Mutational analysis of a minibinder against MntR

The target is MntR, an HTH-type transcriptional regulator from Bacillota.

Target sequence: MPTPSMEDYIEQIFILINKKGYARVSDIAEALSVHPSSVTKMVQKLDRDEYLVYERYRGLMLTSKGKKIGKRLVERHTLLEEFLRVIGVKEEHIYEDVEGIEHHLSWDSIDRIADLVDYFNEKPERAEALRALQQKPAE

Starting minibinder sequence: ESVEEIYATAILKRNRNSPYGKYVIEQYALGRRPSEKPTSPAAKNFQALLRSVKARSGLSSEEWDRVMARAAREVLQ

Computed backbone of the complex, before any changes:
Amino acid sequence: MPTPSMEDYIEQIFILINKKGYARVSDIAEALSVHPSSVTKMVQKLDRDEYLVYERYRGLMLTSKGKKIGKRLVERHTLLEEFLRVIGVKEEHIYEDVEGIEHHLSWDSIDRIADLVDYFNEKPERAEALRALQQKPAE
Amino acid sequence: ESVEEIYATAILKRNRNSPYGKYVIEQYALGRRPSEKPTSPAAKNFQALLRSVKARSGLSSEEWDRVMARAAREVLQ
């Protein structure tokens, strides 16, 4: 299983490749706000663990394993965004809060959060009841 | 499959059993834009999430409509 730091890299590489067709060390460094030497070290580790193939003249290519995980991580990100909106977190906090927690939850916890989001989405009165409780004490 | 399509598909899947989510999916699958506005907090949150994804994507409205149509059709399979 990838570590939280490895997840950040796989996710950003997946996004870059899908948007631009490639992912360069400099693009990754900028996206993650890290030094290019840190990117090079992590890319070598991801290559060793078979999430990607790195060739000096061909660039970065995600393996089937890397693509599968990358898609799951992207889907997880949107789930956590939706969860925070559903429970009433303000728009300006959502992105940073997701970034802070997304790599520290087990997939079991993610599945239960997905179930909870489904619960609130299924019937309008469920989210309305939560909203009413929150507005009464905090507004 | 683009990242935007992955995001959209995941969001639509989580909302496919809600009344407003079903409506949105049906409209986009038919090549239409939803004309009805959300009225419940859950439906408004769903719309806000999709708008946030669109805004971050940099896609034109026409490109976004195509993403949504593909995502909706995927969910209906």
């Amino acid at each position: 299983m990838p570590t939280p730091s490895m997840e950040d890299y796989i996710e950003q590489i997946f996004i870059l490749i899908n948007k631009k067709g490639y992912a360069r060390v400099s693009d990754i460094a900028e996206a993650l706000s890290v030094h290019p030497s840190s990117v090079t070290k992590m890319v070598q580790k991801l290559d060793r663990d078979e999430y990607l193939v790195y060739e000096r003249y061909r660039g970065l290519m995600l393996t089937s394993k890397g693509k599968k995980i990358g898609k799951r991580l992207v889907e997880r990100h949107t789930l956590l965004e939706e969860f925070l909106r559903v429970i009433g977190v303000k728009e300006e906090h959502i992105y940073e809060d997701v970034e802070g927690i997304e790599h520290h939850l087990s997939w079991d916890s993610i599945d239960r959060i997905a179930d909870l989001v489904d619960y609130f989405n299924e019937k309008p009165e469920r989210a309305e009841a939560l909203r009413a409780l929150q507005q009464k004490p905090a507004e | 499959e683009s990242v935007e399509e992955i995001y959209a598909t995941a969001i639509l899947k989580r909302n496919r059993n809600s009344p407003y989510g079903k409506y949105v999916i049906e409209q986009y699958a038919l090549g239409r834009r939803p004309s009805e506005k959300p009225t419940s907090p859950a439906a408004k949150n769903f719309q806000a999430l999709l708008r946030s994804v669109k805004a971050r994507s940099g896609l034109s409205s026409e490109e976004w409509d195509r993403v949504m149509a593909r995502a909706a059709r995927e969910v209906l399979q």

Every structure and outcome here is a computational prediction, and none is a laboratory measurement.

Together, the binder mutations E4Q and S40F make predicted binding weaker. In the parent sequence, E4 in helix 1 only grazes the target's K19, while the loop residue S40 rests against the target's P124. The mutant cannot be placed reliably on the target, so its contacts are unknown and neither mutation can be singled out.

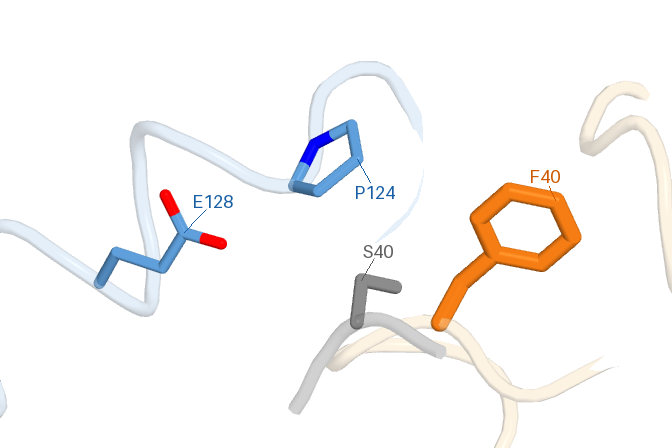
S40F near the target's P124 and E128, with the old side chain in gray, the new one in orange and target residues in blue. In every panel, a dashed line is a polar contact in that particular model; only those that persist from model to model count as bonds in the text.

As long as N15E and S40M are included, the binder is expected to fall far short of the parent sequence. N15, in helix 1, hydrogen bonds to the target's E82 and N121. A glutamate there might repel E82, but the mutant has no dependable binding mode, and the methionine beside the target's P124 may also contribute.

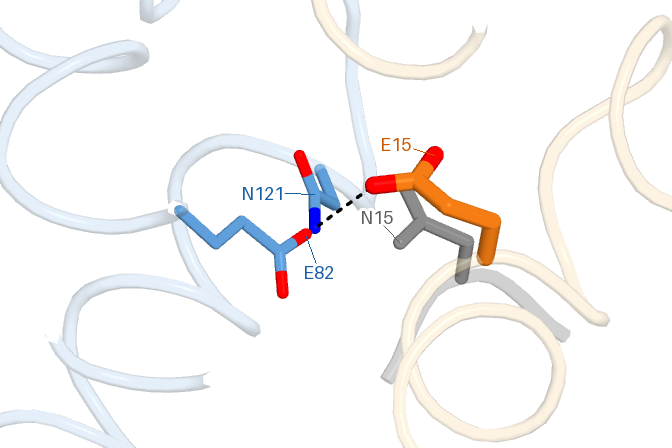
N15E with the target's E82 and N121.

The mutant carrying S40T and P41E is judged better than the parent sequence in predicted binding. Threonine keeps serine's contact with the target's P124. In helix 3, P41 lay against the target's E128 and R131, whereas E41 forms a salt bridge with R131, a plausible source of the gain. The binder's E1 and V3 also acquire backbone hydrogen bonds to the target's N18. This mutant becomes the parent sequence.

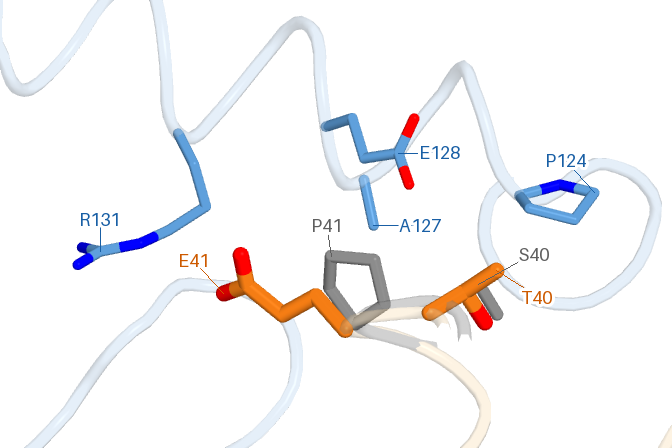
S40T and P41E with the target's P124, A127, E128 and R131.

R56E makes modelled binding much weaker. In helix 3, R56 forms a salt bridge with the target's E81 and leans on its Y95. No reliable complex emerges for the mutant, probably because reversing the charge turns attraction to E81 into repulsion.

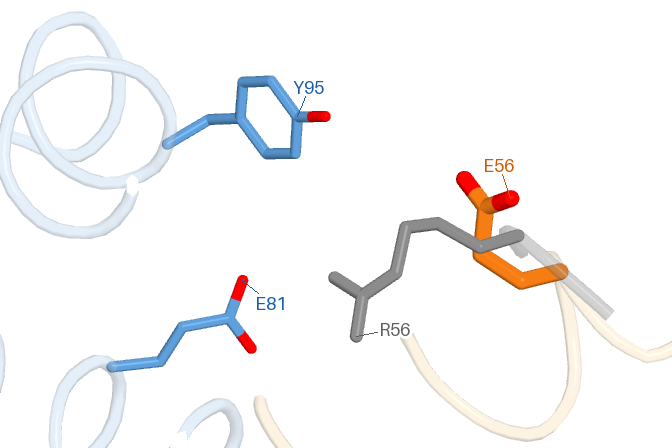
R56E with the target's E81 and Y95.

With R14A and L49V, the binder is predicted to perform far below the parent sequence. From helix 1, R14 hydrogen bonds to the target's T78 and N121, touches L79 and pairs with the charge of E82. From helix 3, L49 lies across the target's E81, E82 and R85. Both replacements are shorter and may leave this surface poorly covered, although the mutant's placement is too uncertain to tell.

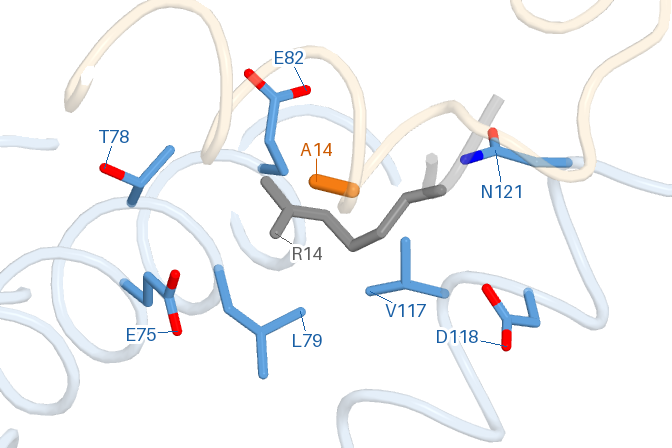
R14A with the target's E75, T78, L79, E82, V117, D118 and N121.

Predicted binding of the mutant with F46L and R70E is judged better. Neither position, in helices 3 and 4 respectively, touches the target consistently before or after mutation, so direct contacts do not explain the gain. The effect may be indirect, since the binder's E41 now lies against the target's E128 and makes a backbone hydrogen bond with it, despite their like charges. Both mutations are carried forward.

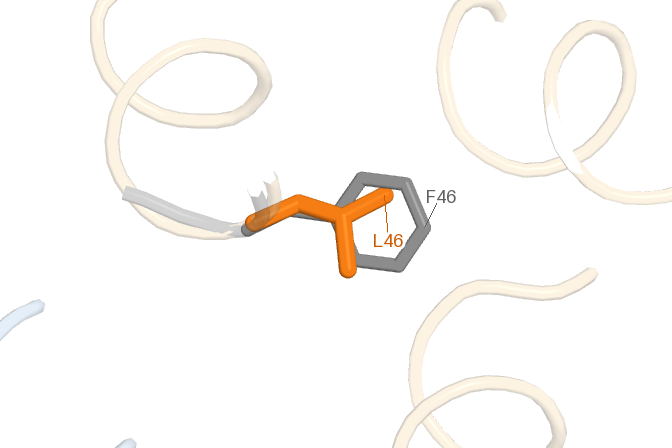
F46L, with no target residue near enough to be drawn.

A10M with E41D makes computed binding much weaker. A10, in helix 1, sits against the target's E75, where methionine may be too bulky. Aspartate keeps the charge of E41 but has less reach toward the target's E128 and R131. Without a trustworthy model of this complex, both explanations remain tentative.

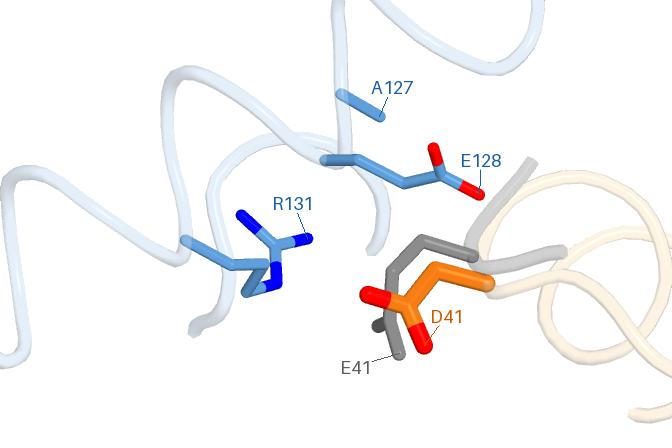
E41D with the target's A127, E128 and R131.

When E4F and T40Y are present, the binder is expected to trail the parent sequence by a wide margin. In this parent, E4 forms a salt bridge with the target's K19, whereas phenylalanine finds no regular partner. Y40 still touches the target's P124, but the binder's V3 shifts from the target's F14 and I15 to V74. The lost charge pair and the disturbed packing of helix 1 could both matter.

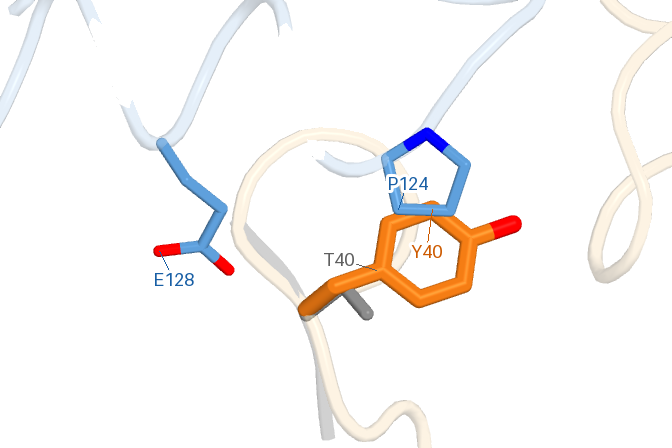
T40Y with the target's P124 and E128.

The R56Y mutant is judged worse than the parent sequence in predicted binding. Tyrosine gives up the salt bridge with the target's E81 and merely brushes the target's K19. The penalty is smaller than that of R56E in the earlier parent, consistent with removing an attraction without adding a repulsion.

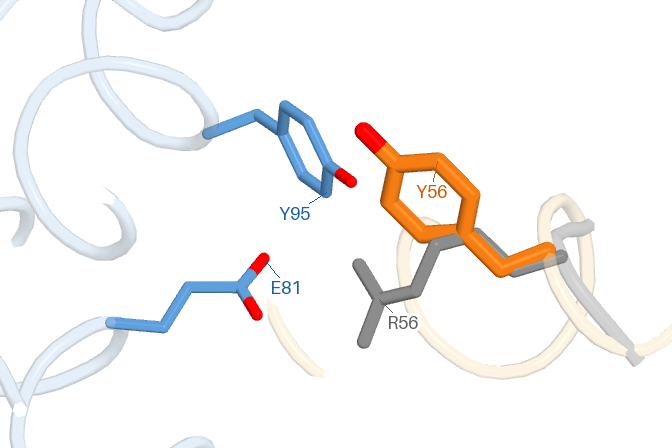
R56Y with the target's E81 and Y95.

R14K and N15A together weaken predicted binding greatly, and the binder's position becomes uncertain. Lysine retains the charge that pairs with the target's E82, but lacks arginine's broad guanidinium group for hydrogen bonding around T78. Alanine cannot make the side-chain hydrogen bonds of N15 to the target's E82 and N121. Keeping a positive charge at position 14 is therefore not enough in this combination.

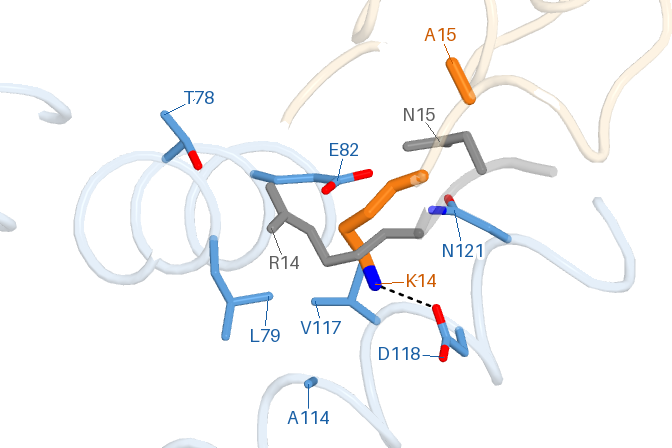
R14K and N15A with the target's T78, L79, E82, A114, V117, D118 and N121.

Carrying N45Q and R56E, the binder is expected to do far worse than the parent sequence, and again no dependable complex is obtained. N45, in helix 3, rests on the target's R85, and glutamine lengthens it by one carbon. Because R56E, opposite the target's E81, was already very damaging alone, this mutant says little about position 45.

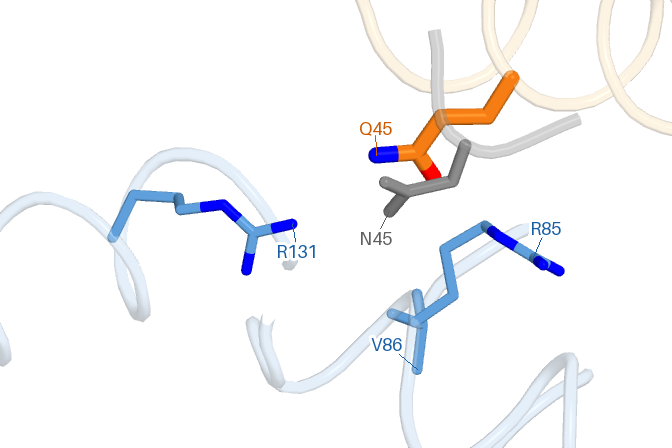
N45Q with the target's R85, V86 and R131.

The mutant with E41P and L46F, which restores two starting residues, is judged worse in modelled binding. Proline still touches the target's E128 and R131 but loses the backbone hydrogen bond to the former and the salt bridge to the latter. Position 46 remains without a consistent target contact. The result supports a role for E41, although it does not isolate one.

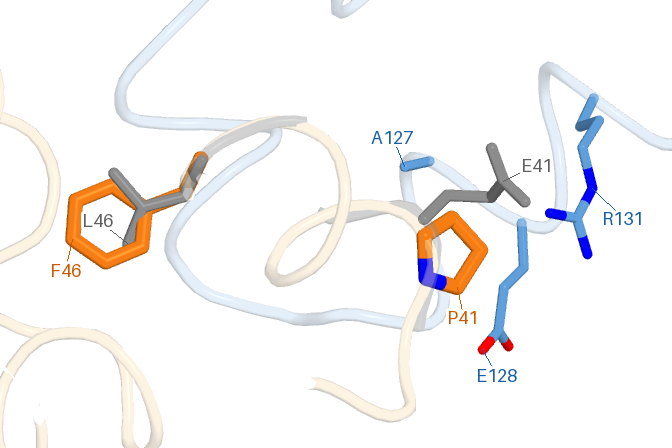
E41P and L46F with the target's A127, E128 and R131.

A48V makes predicted binding weaker. Both alanine and valine at this helix 3 position contact the target's R85, so the contacts offer no explanation. Valine's branched side chain is less favorable in a helix and may also fit less comfortably against R85.

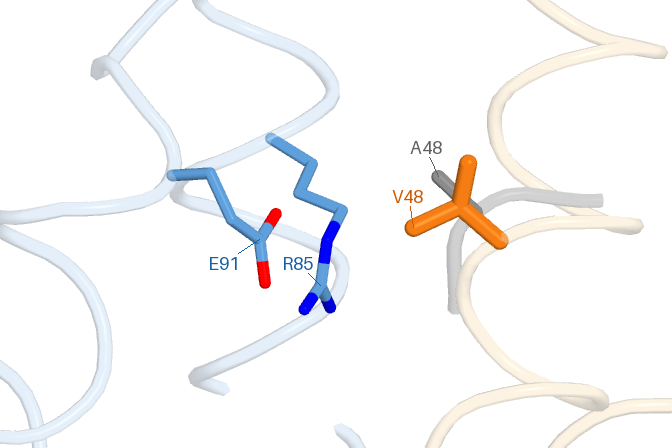
A48V with the target's R85 and E91.

As long as I6L and E41D are included, the binder is predicted to lag far behind the parent sequence. In helix 1, leucine contacts the target's F14, K71, V74 and E75 just as isoleucine does, but the binder's E1 loses its salt bridge to K71. D41 keeps the salt bridge with the target's R131 while losing contact with E128. Both mutants containing E41D fare poorly, which suggests that length matters here, though each carries another mutation.

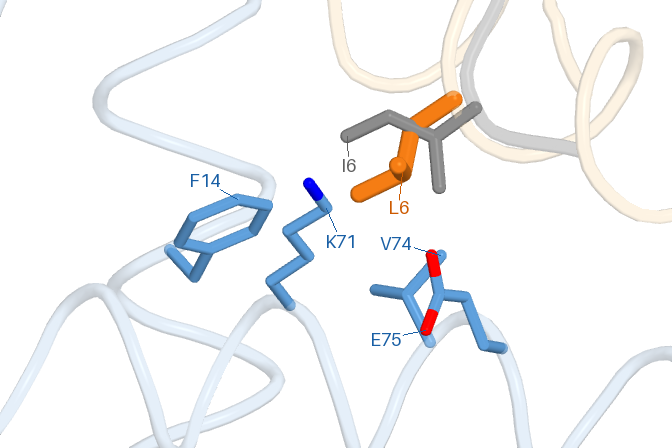
I6L with the target's F14, K71, V74 and E75.

The mutant with E1K and L49N is judged about equivalent in predicted binding. At the N-terminus, lysine forfeits the salt bridge with the target's K71 and only skims N18. N49 keeps leucine's contact with the target's E82 and adds a hydrogen bond to R85, while the binder's N15 loses its hydrogen bonds to E82 and N121. Gains and losses may cancel, and the parent sequence is retained.

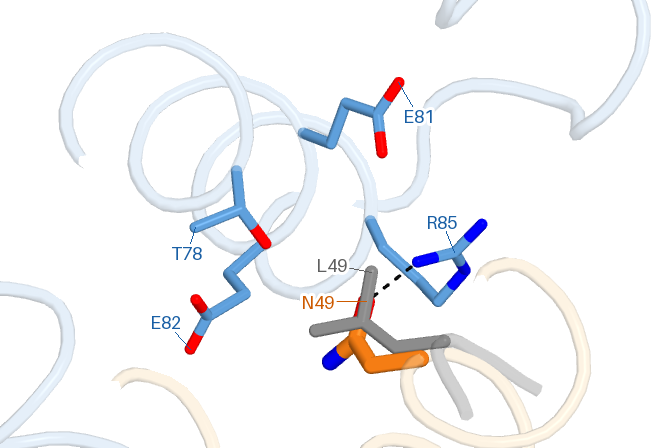
L49N with the target's T78, E81, E82 and R85.

Y7R makes predicted binding much stronger. In helix 1, tyrosine lay against the target's V74 and T78. Arginine keeps the V74 contact, hydrogen bonds to T78 and forms a salt bridge with E81. Its long hydrocarbon stem and charged tip appear well suited to a nonpolar patch bordered by an acid. The binder's R14 also rearranges, giving up its salt bridge with the target's E82 while settling against E82, A114 and V117. This mutant becomes the parent sequence.

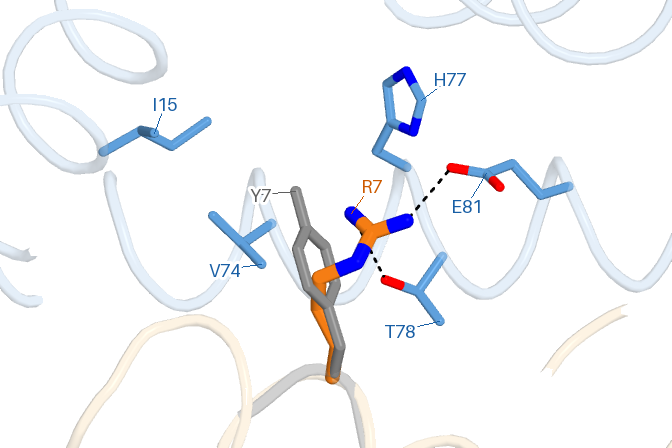
Y7R with the target's I15, V74, H77, T78 and E81.

With R7Q and R14Y, the binder is expected to fall far below the parent sequence. Glutamine only skims the target's V74 and T78, and the salt bridge with E81 disappears. Y14 touches the target's L79 and A114 and keeps the backbone hydrogen bond to N121, but loses the salt bridge that R14 makes with D118 in this parent. Removing both positive charges from an acidic surface probably explains the decline.

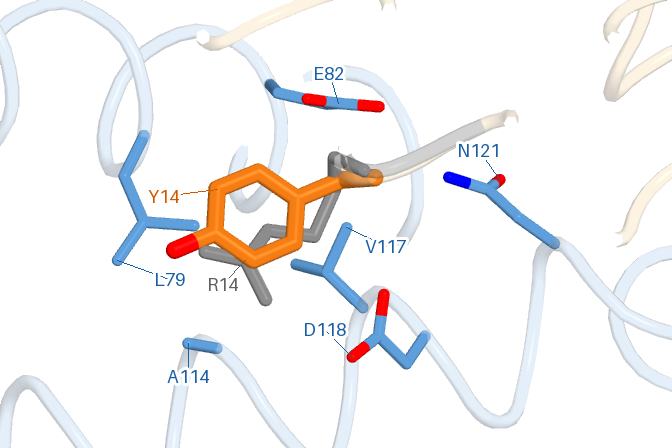
R14Y with the target's L79, E82, A114, V117, D118 and N121.

The best design overall carries Y7R, S40T, P41E, F46L and R70E. Its interface is modelled with confidence, and its predicted binding is far better than that of the starting design.

Final sequence: ESVEEIRATAILKRNRNSPYGKYVIEQYALGRRPSEKPTTEAAKNLQALLRSVKARSGLSSEEWDRVMAEAAREVLQ

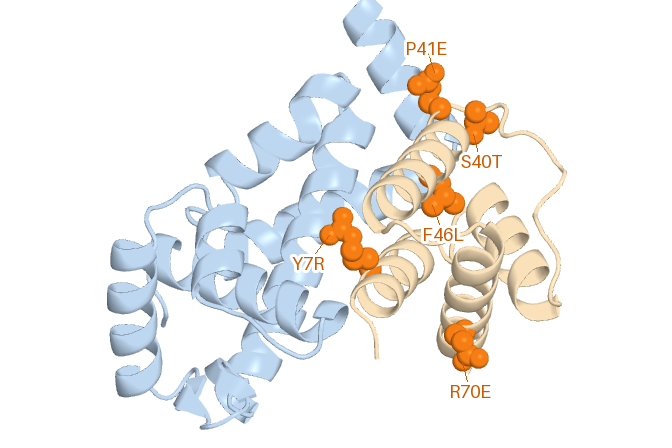
The whole final complex, with the target in pale blue, the binder in pale orange and side chains that differ from the start as orange spheres.

The predictions favor a binder that meets the acidic helical face of MntR with arginines. R7 and R56 both pair with the target's E81, and single mutations support each. R14 reaches the target's D118, E82 and N121, and every mutant replacing it fares much worse, though always alongside another mutation. Beside it, the favored design keeps N15 as a neutral hydrogen-bonding partner for E82 and N121.

Around this center, the predictions favor glutamate at binder position 41 facing the target's R131, a small residue such as threonine at 40 against P124, and alanine at 48 against R85. The nonpolar V3 and I6 remain against the patch around the target's F14. L46 and E70 help as a pair, apparently indirectly, while positions 1 and 49 tolerate joint replacement.

The changes most clearly disfavored are an acidic or aromatic residue in place of R56 and valine at 48. On the weaker evidence of paired mutations, the predictions also argue against bulky residues at 10 and 40, aspartate at 41, and replacing R14 or N15.